Reshaping a nanobody against Caldivirga Pcc1

The target was the transcription factor Pcc1 from Caldivirga, or possibly one domain of it: MTSRVSDSEPIEVSIRLRLSEDNEVVYRVFKVMEPEFKFKRGMVSTYLSNGDVVVVIKASDINSARSLINGVLKHIYLILSLQSGN

The starting binder was this nanobody: EVQLLESGGGEVQPGGSLRLSCAASGFTYIILAQSWYRQAPGKQREWVSTIYLLGTTQYAESVKGRFTISRDNAKNTLYLQMSSLRAEDTAVYYCAKLVLPRGSPPLAIEEYWGQGTLVTVKP

The two are predicted to dock like this:
């Protein structure tokens, strides 16, 4: 069973994406993918803020944080690599 | 056009096993999530399992420990390995995919469904 004691000082990282377009679609992609970031020691939450996509990572330790950050960056890369120049 | 085709359904005795497949065809795309749903006669369609882009899986409580979702990315095929089958598993099983298709301006999430494959667990 997981611990009942909440973390008193979790690691929090925010990644803000300022996109010229497609911010709502990118937001919806991250919302769909949130379960993929779920670990015992962390979570990912996604918001729209003034037209930007903000991805907030909370983790209980630095190894979990690194893993979540890498996962988020991989998704950003995949989504943006489909945006070819028109 | 993207097409999804389920196969592997059939009749099976209680406690038996079946493996469902969902083959996809069409243009290249990123598959965000792939799911199995089922619909028993007279009931609403219910979610069974999902596998996400990076391999994370989720299962409905009613199938945990008995069903395993998997995929073969090279063959663009989704699987559902069903074991310890029970009468309540009798249903039409559907695959569904949430995708980002290449070359769609602007970017859009699209949802595709198969036509379904029948699984019958004999009494």
């Amino acid at each position: 069973m997981t611990s009942r004691v909440s973390d008193s000082e979790p690691i929090e990282v925010s990644i803000r994406l300022r996109l010229s377009e497609d911010n709502e679609v990118v937001y919806r992609v991250f919302k769909v993918m949130e379960p993929e970031f779920k670990f015992k020691r962390g979570m990912v939450s996604t918001y729209l803020s003034n037209g930007d996509v903000v991805v907030v990572i909370k983790a209980s330790d630095i190894n979990s944080a690194r893993s979540l950050i890498n996962g988020v960056l991989k998704h950003i890369y995949l989504i943006l690599s489909l945006q070819s120049g028109n | 056009e993207v097409q999804l085709l389920e196969s592997g359904g059939g009749e099976v005795q209680p406690g038996g096993s079946l493996r469902l497949s969902c083959a996809a065809s069409g243009f290249t795309y990123i598959i965000l999530a792939q799911s199995w749903y089922r619909q028993a006669p007279g009931k609403q369609r219910e979610w069974v399992s999902t596998i996400y882009l990076l391999g994370t899986t989720q299962y409905a409580e009613s199938v945990k420990g008995r069903f395993t979702i998997s995929r073969d990315n090279a063959k663009n095929t989704l699987y559902l390995q069903m074991s310890s089958l029970r009468a309540e598993d009798t249903a039409v099983y559907y695959c569904a995919k949430l995708v980002l298709p290449r070359g769609s301006p602007p970017l859009a999430i699209e949802e595709y469904w198969g036509q379904g494959t029948l699984v019958t667990v004999k009494p």

The site on Pcc1 was mostly helical. One stretch offered the nonpolar Val25, Val29, Val32 and Met33 between the acidic Asp22 and Glu36, and another ran from Lys74 and His75 to Leu82. The nanobody met it with its three binding loops, CDR1, CDR2 and CDR3. Residues are numbered sequentially along each chain, without an antibody scheme.

Nothing was measured in the lab, and all structures and outcomes here are computed predictions. Each trial made substitutions in the best nanobody so far, the incumbent, and was compared with it.

Trial 1 was Tyr52→Ala + Ile109→Tyr. Tyr52 in CDR2 had rested on the target's Met33, Pro35 and Glu36, and Ile109 in CDR3 on its Arg28 and Val29. The variant was predicted to bind much more weakly and could not be placed reliably on Pcc1. Losing a ring in one spot or crowding one into the other could have been responsible.

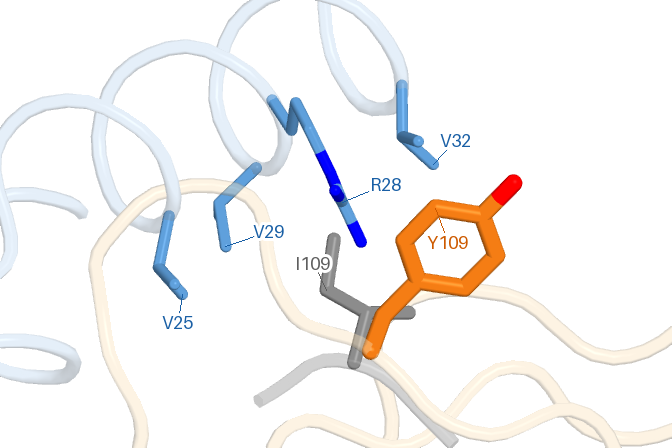
Ile109→Tyr laid onto the earlier pose, with the old side chain gray, the new one orange and the target's Val25, Arg28, Val29 and Val32 blue. The close-ups each come from a single predicted structure, whose polar contacts are dashed; the discussion ignores those that don't recur across predictions.

Trial 2 made Thr56→Phe + Pro106→Tyr. Thr56 had lain against the target's Glu36 and hydrogen-bonded to it through the backbone, while Pro106 only grazed the target's Asp22. The modelled interaction got weaker, with no dependable pose. A phenyl ring may have been a poor neighbour for the glutamate.

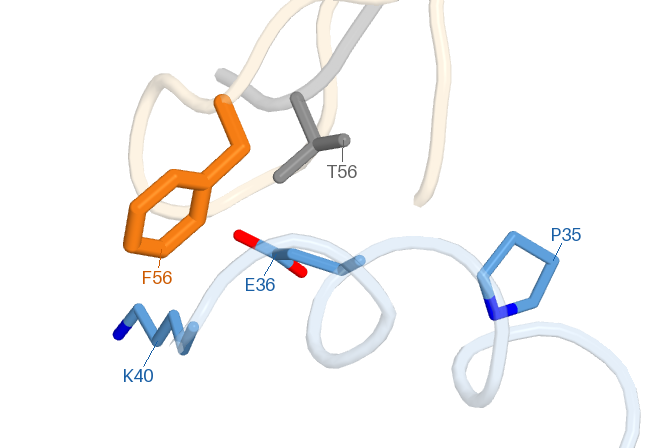
Thr56→Phe beside the target's Pro35, Glu36 and Lys40.

Trial 3 paired Ala33→Met + Leu54→His. Ala33 in CDR1 had no lasting contact. Leu54 had leaned on the target's Glu36, Lys74 and His75, with a backbone hydrogen bond to the glutamate. This pair underperformed in silico, and its position on the target was too uncertain to show which substitution mattered.

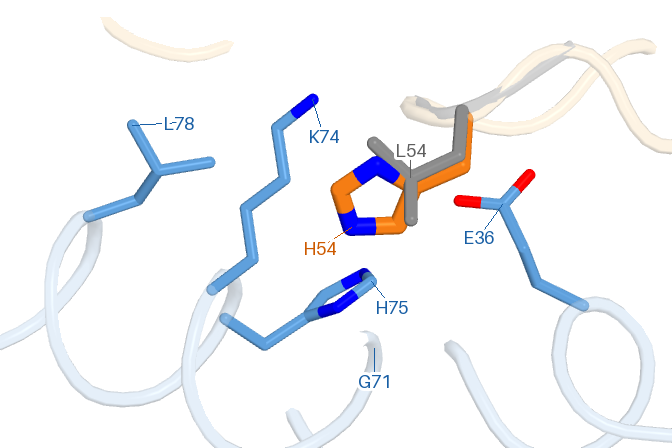
Leu54→His laid onto the earlier pose, near the target's Glu36, Lys74 and His75.

Trial 4 combined Leu32→Val + Leu54→Lys, changing the leucine beside the target's Lys74 and a CDR1 leucine that covered its Val29 and Met33. Together they were predicted to weaken binding greatly. No clear pose emerged, but the new lysine may have repelled the target's, and valine may have fallen short of the nonpolar patch.

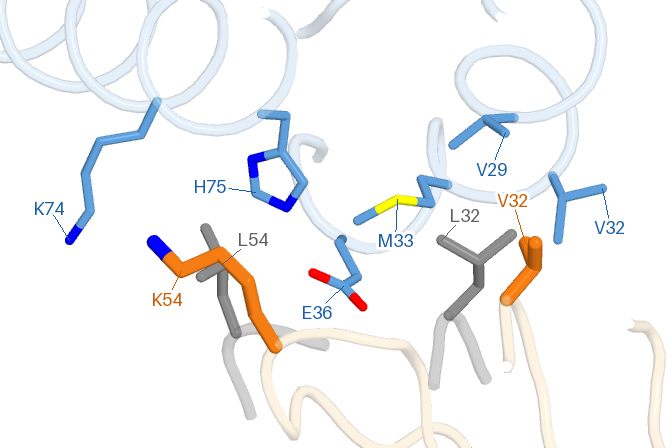
Leu32→Val + Leu54→Lys with the target's Val29, Met33, Glu36, Lys74 and His75.

Trial 5 was Leu107→Ile + Ile109→Tyr, both in CDR3. Leu107 had touched the target's Asp22, Val25 and Gln83, and Ile109 its Arg28 and Val29. The variant underperformed badly in silico and found no settled placement. Sharing Tyr109 with trial 1 made that ring a suspect, although it was never tested alone.

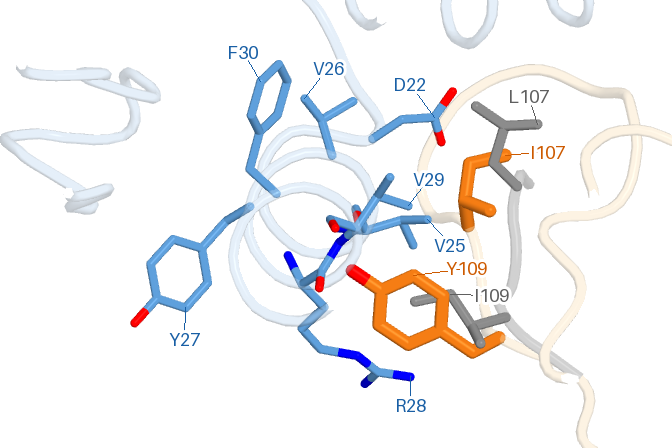
Leu107→Ile + Ile109→Tyr laid onto the earlier pose, near the target's Asp22, Val25, Arg28 and Val29.

Trial 6 made Leu32→Lys + Tyr52→Phe, replacing two residues that both touched the target's Met33. The modelled interaction got far weaker, leaving the geometry uncertain. Placing a charged lysine against valine and methionine was a plausible cause, since burying a charge without a partner is costly.

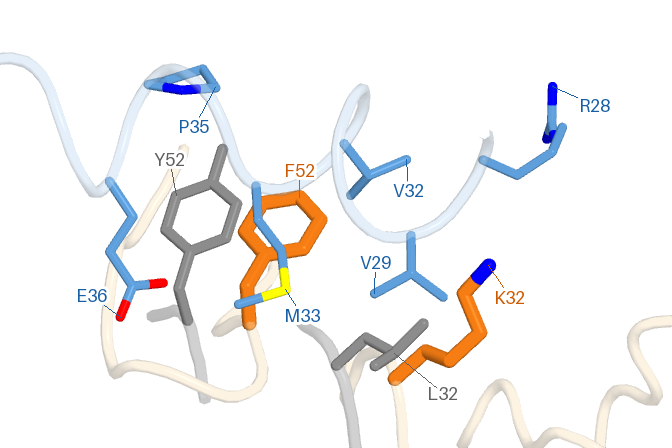
Leu32→Lys + Tyr52→Phe with the target's Val29, Met33, Pro35 and Glu36.

Trial 7 tried Leu54→Tyr + Ala108→Val. The leucine had sat on the target's Glu36, Lys74 and His75, and the alanine had brushed its Val25. Predicted binding was about unchanged, so the incumbent stayed. Both new residues kept those contacts, while the binder's Tyr29 reached the target's Leu82 and the binder's Thr56 added a hydrogen bond to the glutamate. Position 54 apparently had room for a large neutral side chain, but the extra contacts brought no evident benefit.

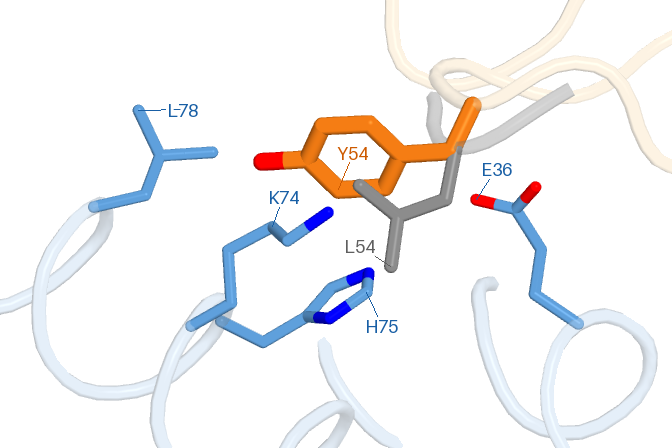
Leu54→Tyr among the target's Glu36, Lys74, His75 and Leu78.

Trial 8 tested Tyr52→Phe alone, removing the hydroxyl from the ring that lay on the target's Met33, Pro35 and Glu36. It roughly matched the incumbent in silico and was not kept. Phenylalanine lost the methionine contact but retained the others. The hydroxyl therefore seemed dispensable, which pointed to the binder's Lys32 as the main problem in trial 6.

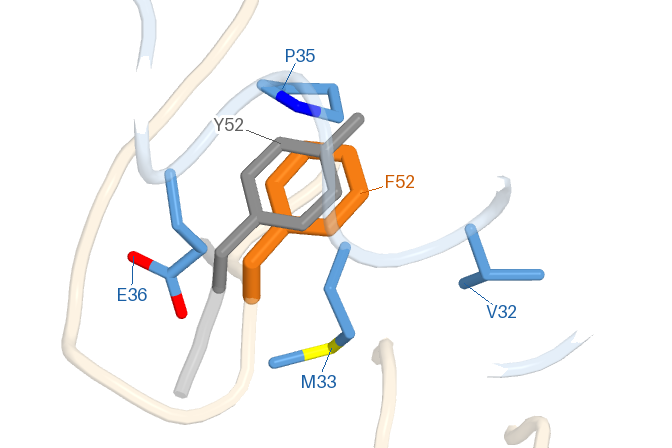
Tyr52→Phe beside the target's Val32, Met33, Pro35 and Glu36.

Trial 9 was Ile30→Leu + Pro105→Gly. Ile30 in CDR1 had touched the target's Leu82, and Pro105 had skimmed its Asn86. The pair was predicted to strengthen binding and became the incumbent. Leu30 spread across the target's Leu78, Ile79 and Leu82, while Gly105 made no regular contact. In CDR3, Leu100 also reached the target's Ile79, and the Leu107 backbone hydrogen-bonded to the target's Asp22. Leucine, which branches farther from the backbone, may have fitted the patch better, and glycine may have let the loop relax.

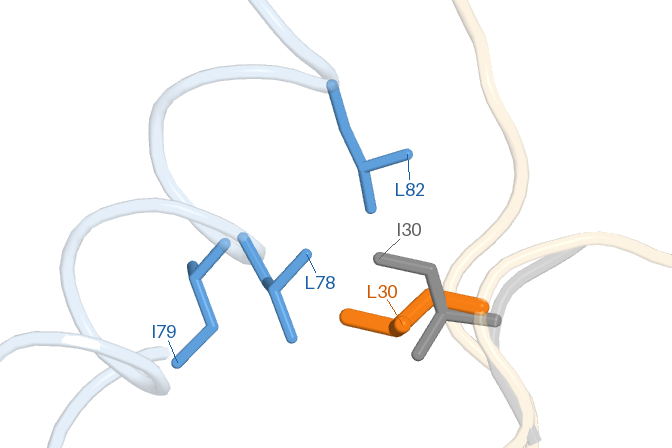
Ile30→Leu with the target's Leu78, Ile79 and Leu82.

Trial 10 made only Ile109→Met, over the target's Arg28 and Val29. The modelled interaction got stronger, and the substitution was carried forward. Methionine had the same partners, and the binder's Leu107 gained contact with the target's Leu82. A flexible, unbranched chain probably settled more easily along the helix.

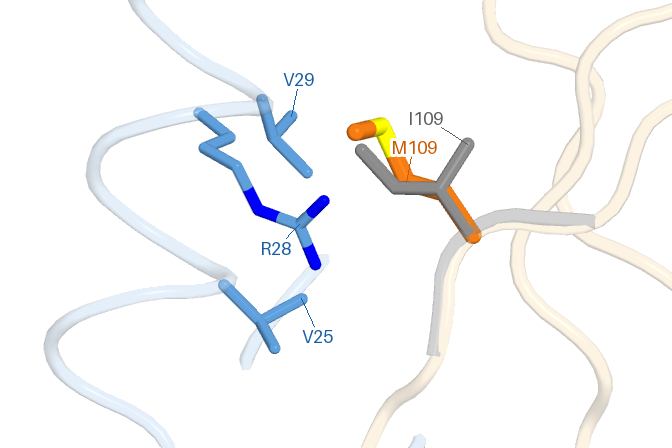
Ile109→Met beside the target's Val25, Arg28 and Val29.

Trial 11 combined Leu100→Val + Pro106→Tyr. Leu100 had bridged the target's Val29, Ile79 and Leu82, whereas Pro106 lay at the fringe by the target's Asp22. The variant was predicted to bind more weakly. Valine reached only Leu82, and tyrosine engaged no more than proline had, so the shorter side chain at position 100 was the likelier cause.

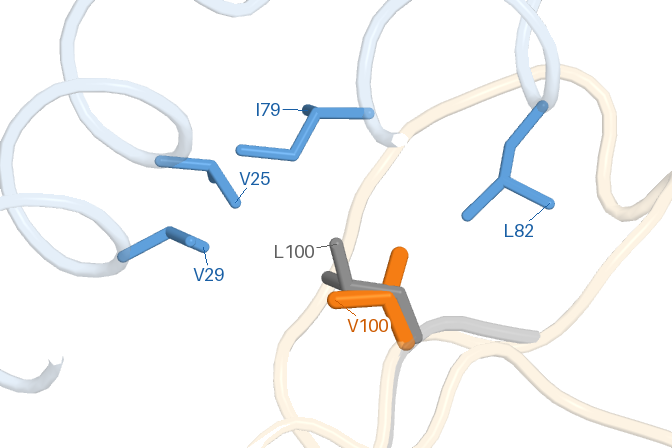
Leu100→Val among the target's Val25, Val29, Ile79 and Leu82.

Trial 12 was Arg102→Met + Met109→Trp. Arg102 had rested on the target's Leu82, and Met109 on its Arg28 and Val29. In silico, this underperformed by a wide margin. Those contacts survived and tryptophan even added the target's Val32, so the contacts did not explain the loss. Strain from the bulky ring would fit the earlier tyrosine results, though removing the arginine may also have mattered.

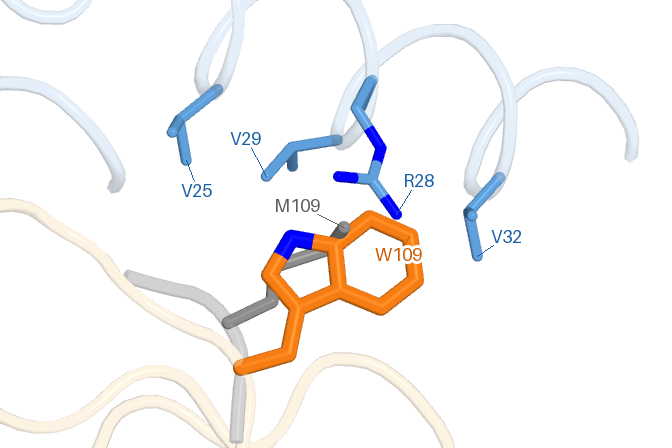
Met109→Trp with the target's Val25, Arg28, Val29 and Val32.

Trial 13 made Leu32→Arg + Leu53→Asn + Arg102→Ser. In the incumbent, Leu32 covered the target's Val29 and Met33, Leu53 its His75 and Leu78, and Arg102 its Leu82. The set was predicted to weaken binding sharply and gave no trustworthy pose. Turning two leucines polar probably sacrificed hydrophobic packing, though the three effects could not be separated.

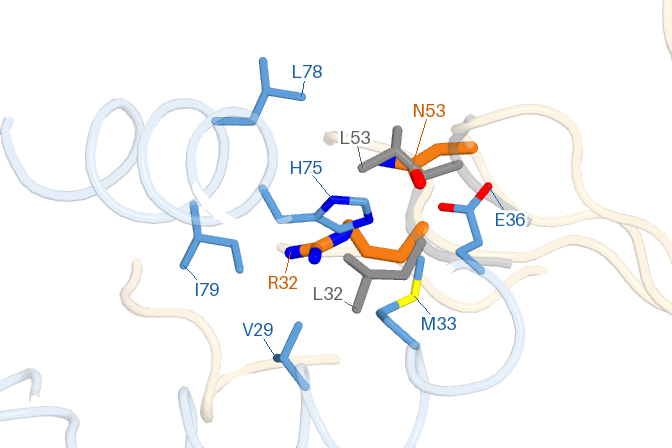
Leu32→Arg + Leu53→Asn laid onto the earlier pose, near the target's Val29, Met33, His75 and Leu78.

Trial 14 used Leu100→Ala alone, at the residue spanning the target's Val29, Ile79 and Leu82. The modelled interaction got much weaker. Alanine scarcely reached Leu82, and the binder's Leu30 lost the target's Ile79, although the binder's Leu53 picked up the target's Met33. As with valine in trial 11, the side chain seemed too short to fill the space between the helices.

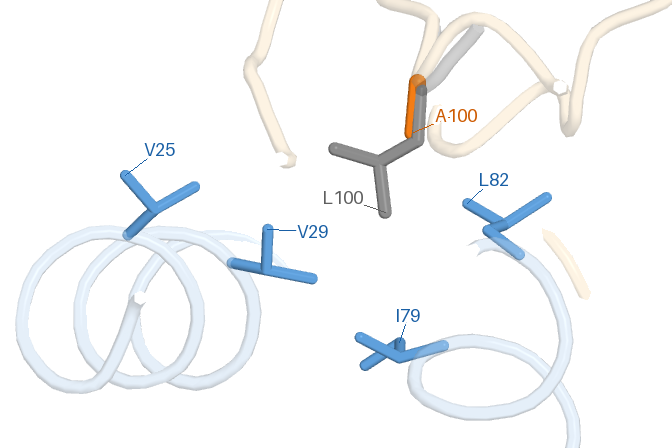
Leu100→Ala among the target's Val25, Val29, Ile79 and Leu82.

Trial 15 paired Leu54→Arg + Gly55→Asn, at CDR2 residues whose backbones both hydrogen-bonded to the target's Glu36. The result was predicted to bind far more weakly, with no well-defined placement. Arginine again put a positive charge near the target's Lys74, and losing glycine may have distorted the turn around the glutamate.

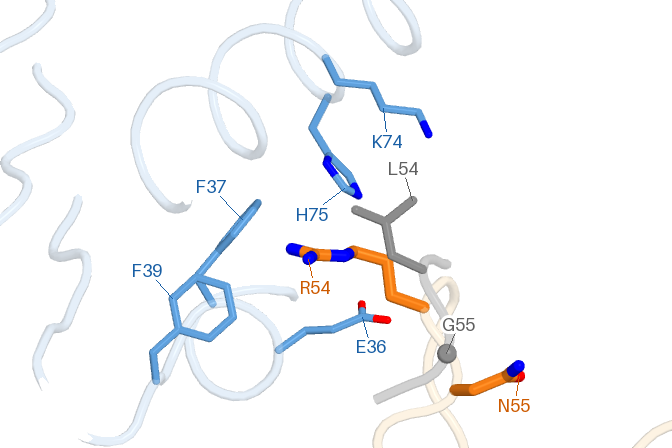
Leu54→Arg + Gly55→Asn near the target's Glu36, Lys74 and His75.

Trial 16 was Tyr52→Met + Leu100→Ser, replacing the ring over the target's Pro35 and the leucine between its Val29 and Ile79. It underperformed heavily in silico, and its pose was unresolved. A small polar serine probably failed much as alanine had, while the cost of losing the ring remained unknown.

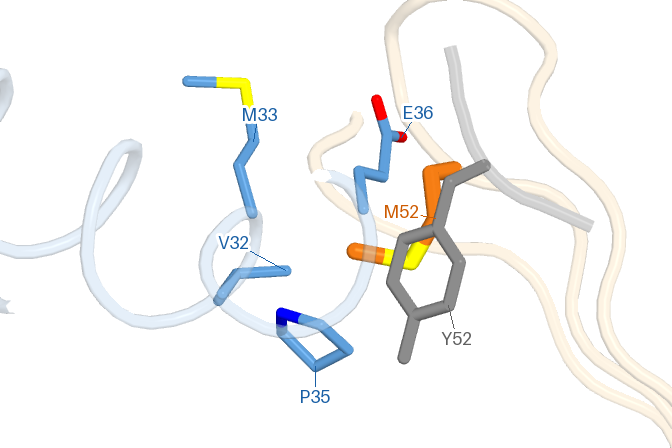
Tyr52→Met beside the target's Val32, Met33, Pro35 and Glu36.

Trial 17 made Ala33→Ile + Pro106→Arg. The alanine still had no consistent partner, and the proline only brushed the target's Asp22. This variant outperformed the incumbent in silico and replaced it. Ile33 settled on the target's Val32 and Met33, Arg106 formed a salt bridge with its Asp22, and the binder's Thr56 gained a hydrogen bond to the backbone of the target's Glu36. Either the packing or the charge pairing could have helped. Bulk alone seemed insufficient, since methionine at 33 and tyrosine at 106 had appeared only in losing pairs.

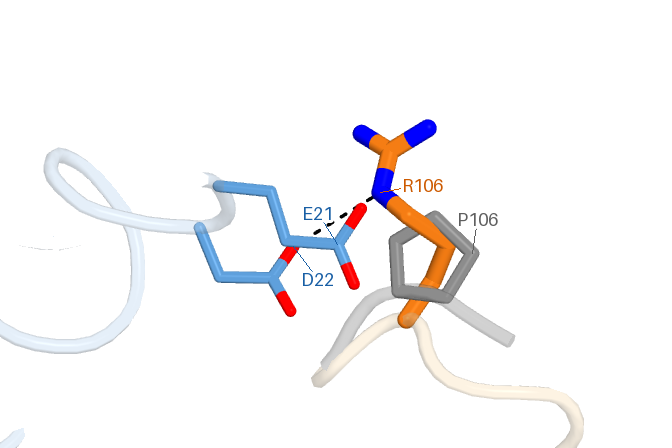
Pro106→Arg with the target's Glu21 and Asp22.

Trial 18 combined Thr28→Gly + Pro101→Tyr + Gly103→Arg, at binder positions without stable target contacts. The variant was predicted to bind more tightly and was kept. Gly28 grazed the target's Leu82 and Gln83, Tyr101 brushed the same leucine, and Arg103 found no steady partner. The binder's unchanged Arg102, however, gained a salt bridge to the target's Asp22, a hydrogen bond to its Leu82 backbone and contact with its Gln83, while the binder's Leu107 let go of those last two residues. The benefit was probably indirect, through a reshaped CDR3.

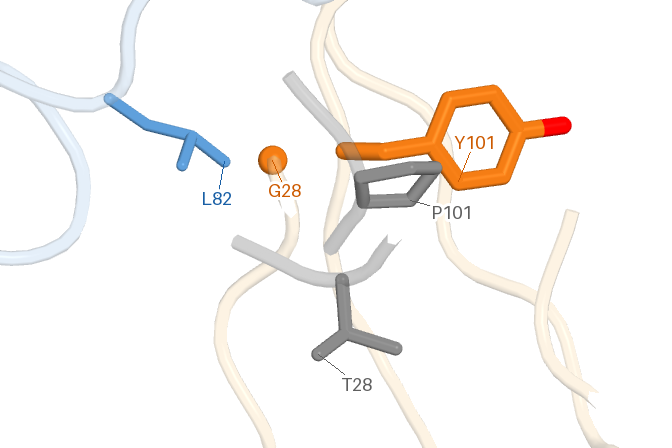
Thr28→Gly + Pro101→Tyr near the target's Leu82, with the old binder laid onto the new pose.

That variant was the best overall and was predicted to bind far more tightly than the starting nanobody. It carried Thr28→Gly + Ile30→Leu + Ala33→Ile + Pro101→Tyr + Gly103→Arg + Pro105→Gly + Pro106→Arg + Ile109→Met. In its confidently modelled interface, Arg106 paired with the target's Glu21, leaving the target's Asp22 to Arg102, and the backbones of Gly105 and Arg102 hydrogen-bonded to the target's Ser84 and Gly85, respectively.

The final sequence was: EVQLLESGGGEVQPGGSLRLSCAASGFGYLILIQSWYRQAPGKQREWVSTIYLLGTTQYAESVKGRFTISRDNAKNTLYLQMSSLRAEDTAVYYCAKLVLYRRSGRLAMEEYWGQGTLVTVKP

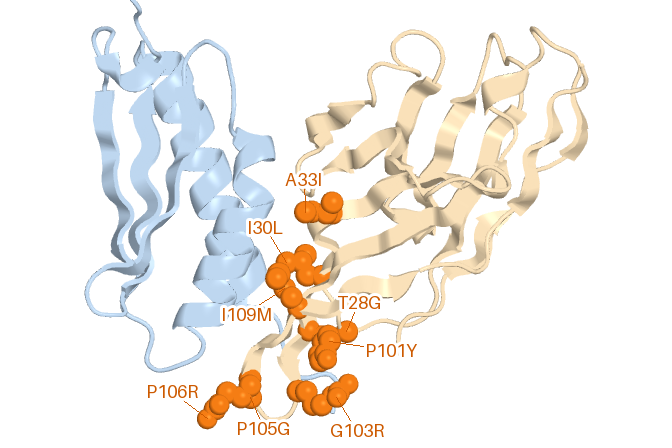
The whole final complex, with the target pale blue, the binder pale orange and side chains that differ from the start as orange spheres.

Against Pcc1, the predictions favored a hydrophobic centre with polar anchors on either side. The clearest requirement was a full-length leucine at binder position 100, bridging the target's Val29, Ile79 and Leu82. The binder's Leu30, Leu32, Ile33, Leu53 and Leu107 extended that cover, and flexible methionine was preferred at 109. On one side, the backbone of binder residues 53 to 56 held the target's Glu36, with tyrosine or phenylalanine acceptable at 52 and leucine or tyrosine at 54. On the other, arginines at 102 and 106 met the target's Asp22 and Glu21.

The predictions argued most directly against shortening binder position 100. With less certainty, because these substitutions came in combinations, they also disfavored a charged or shorter residue at 32, positive charge at 54, added bulk at 55 or 56, aromatic rings at 106 or 109, and losing the ring at 52 or the arginine at 102.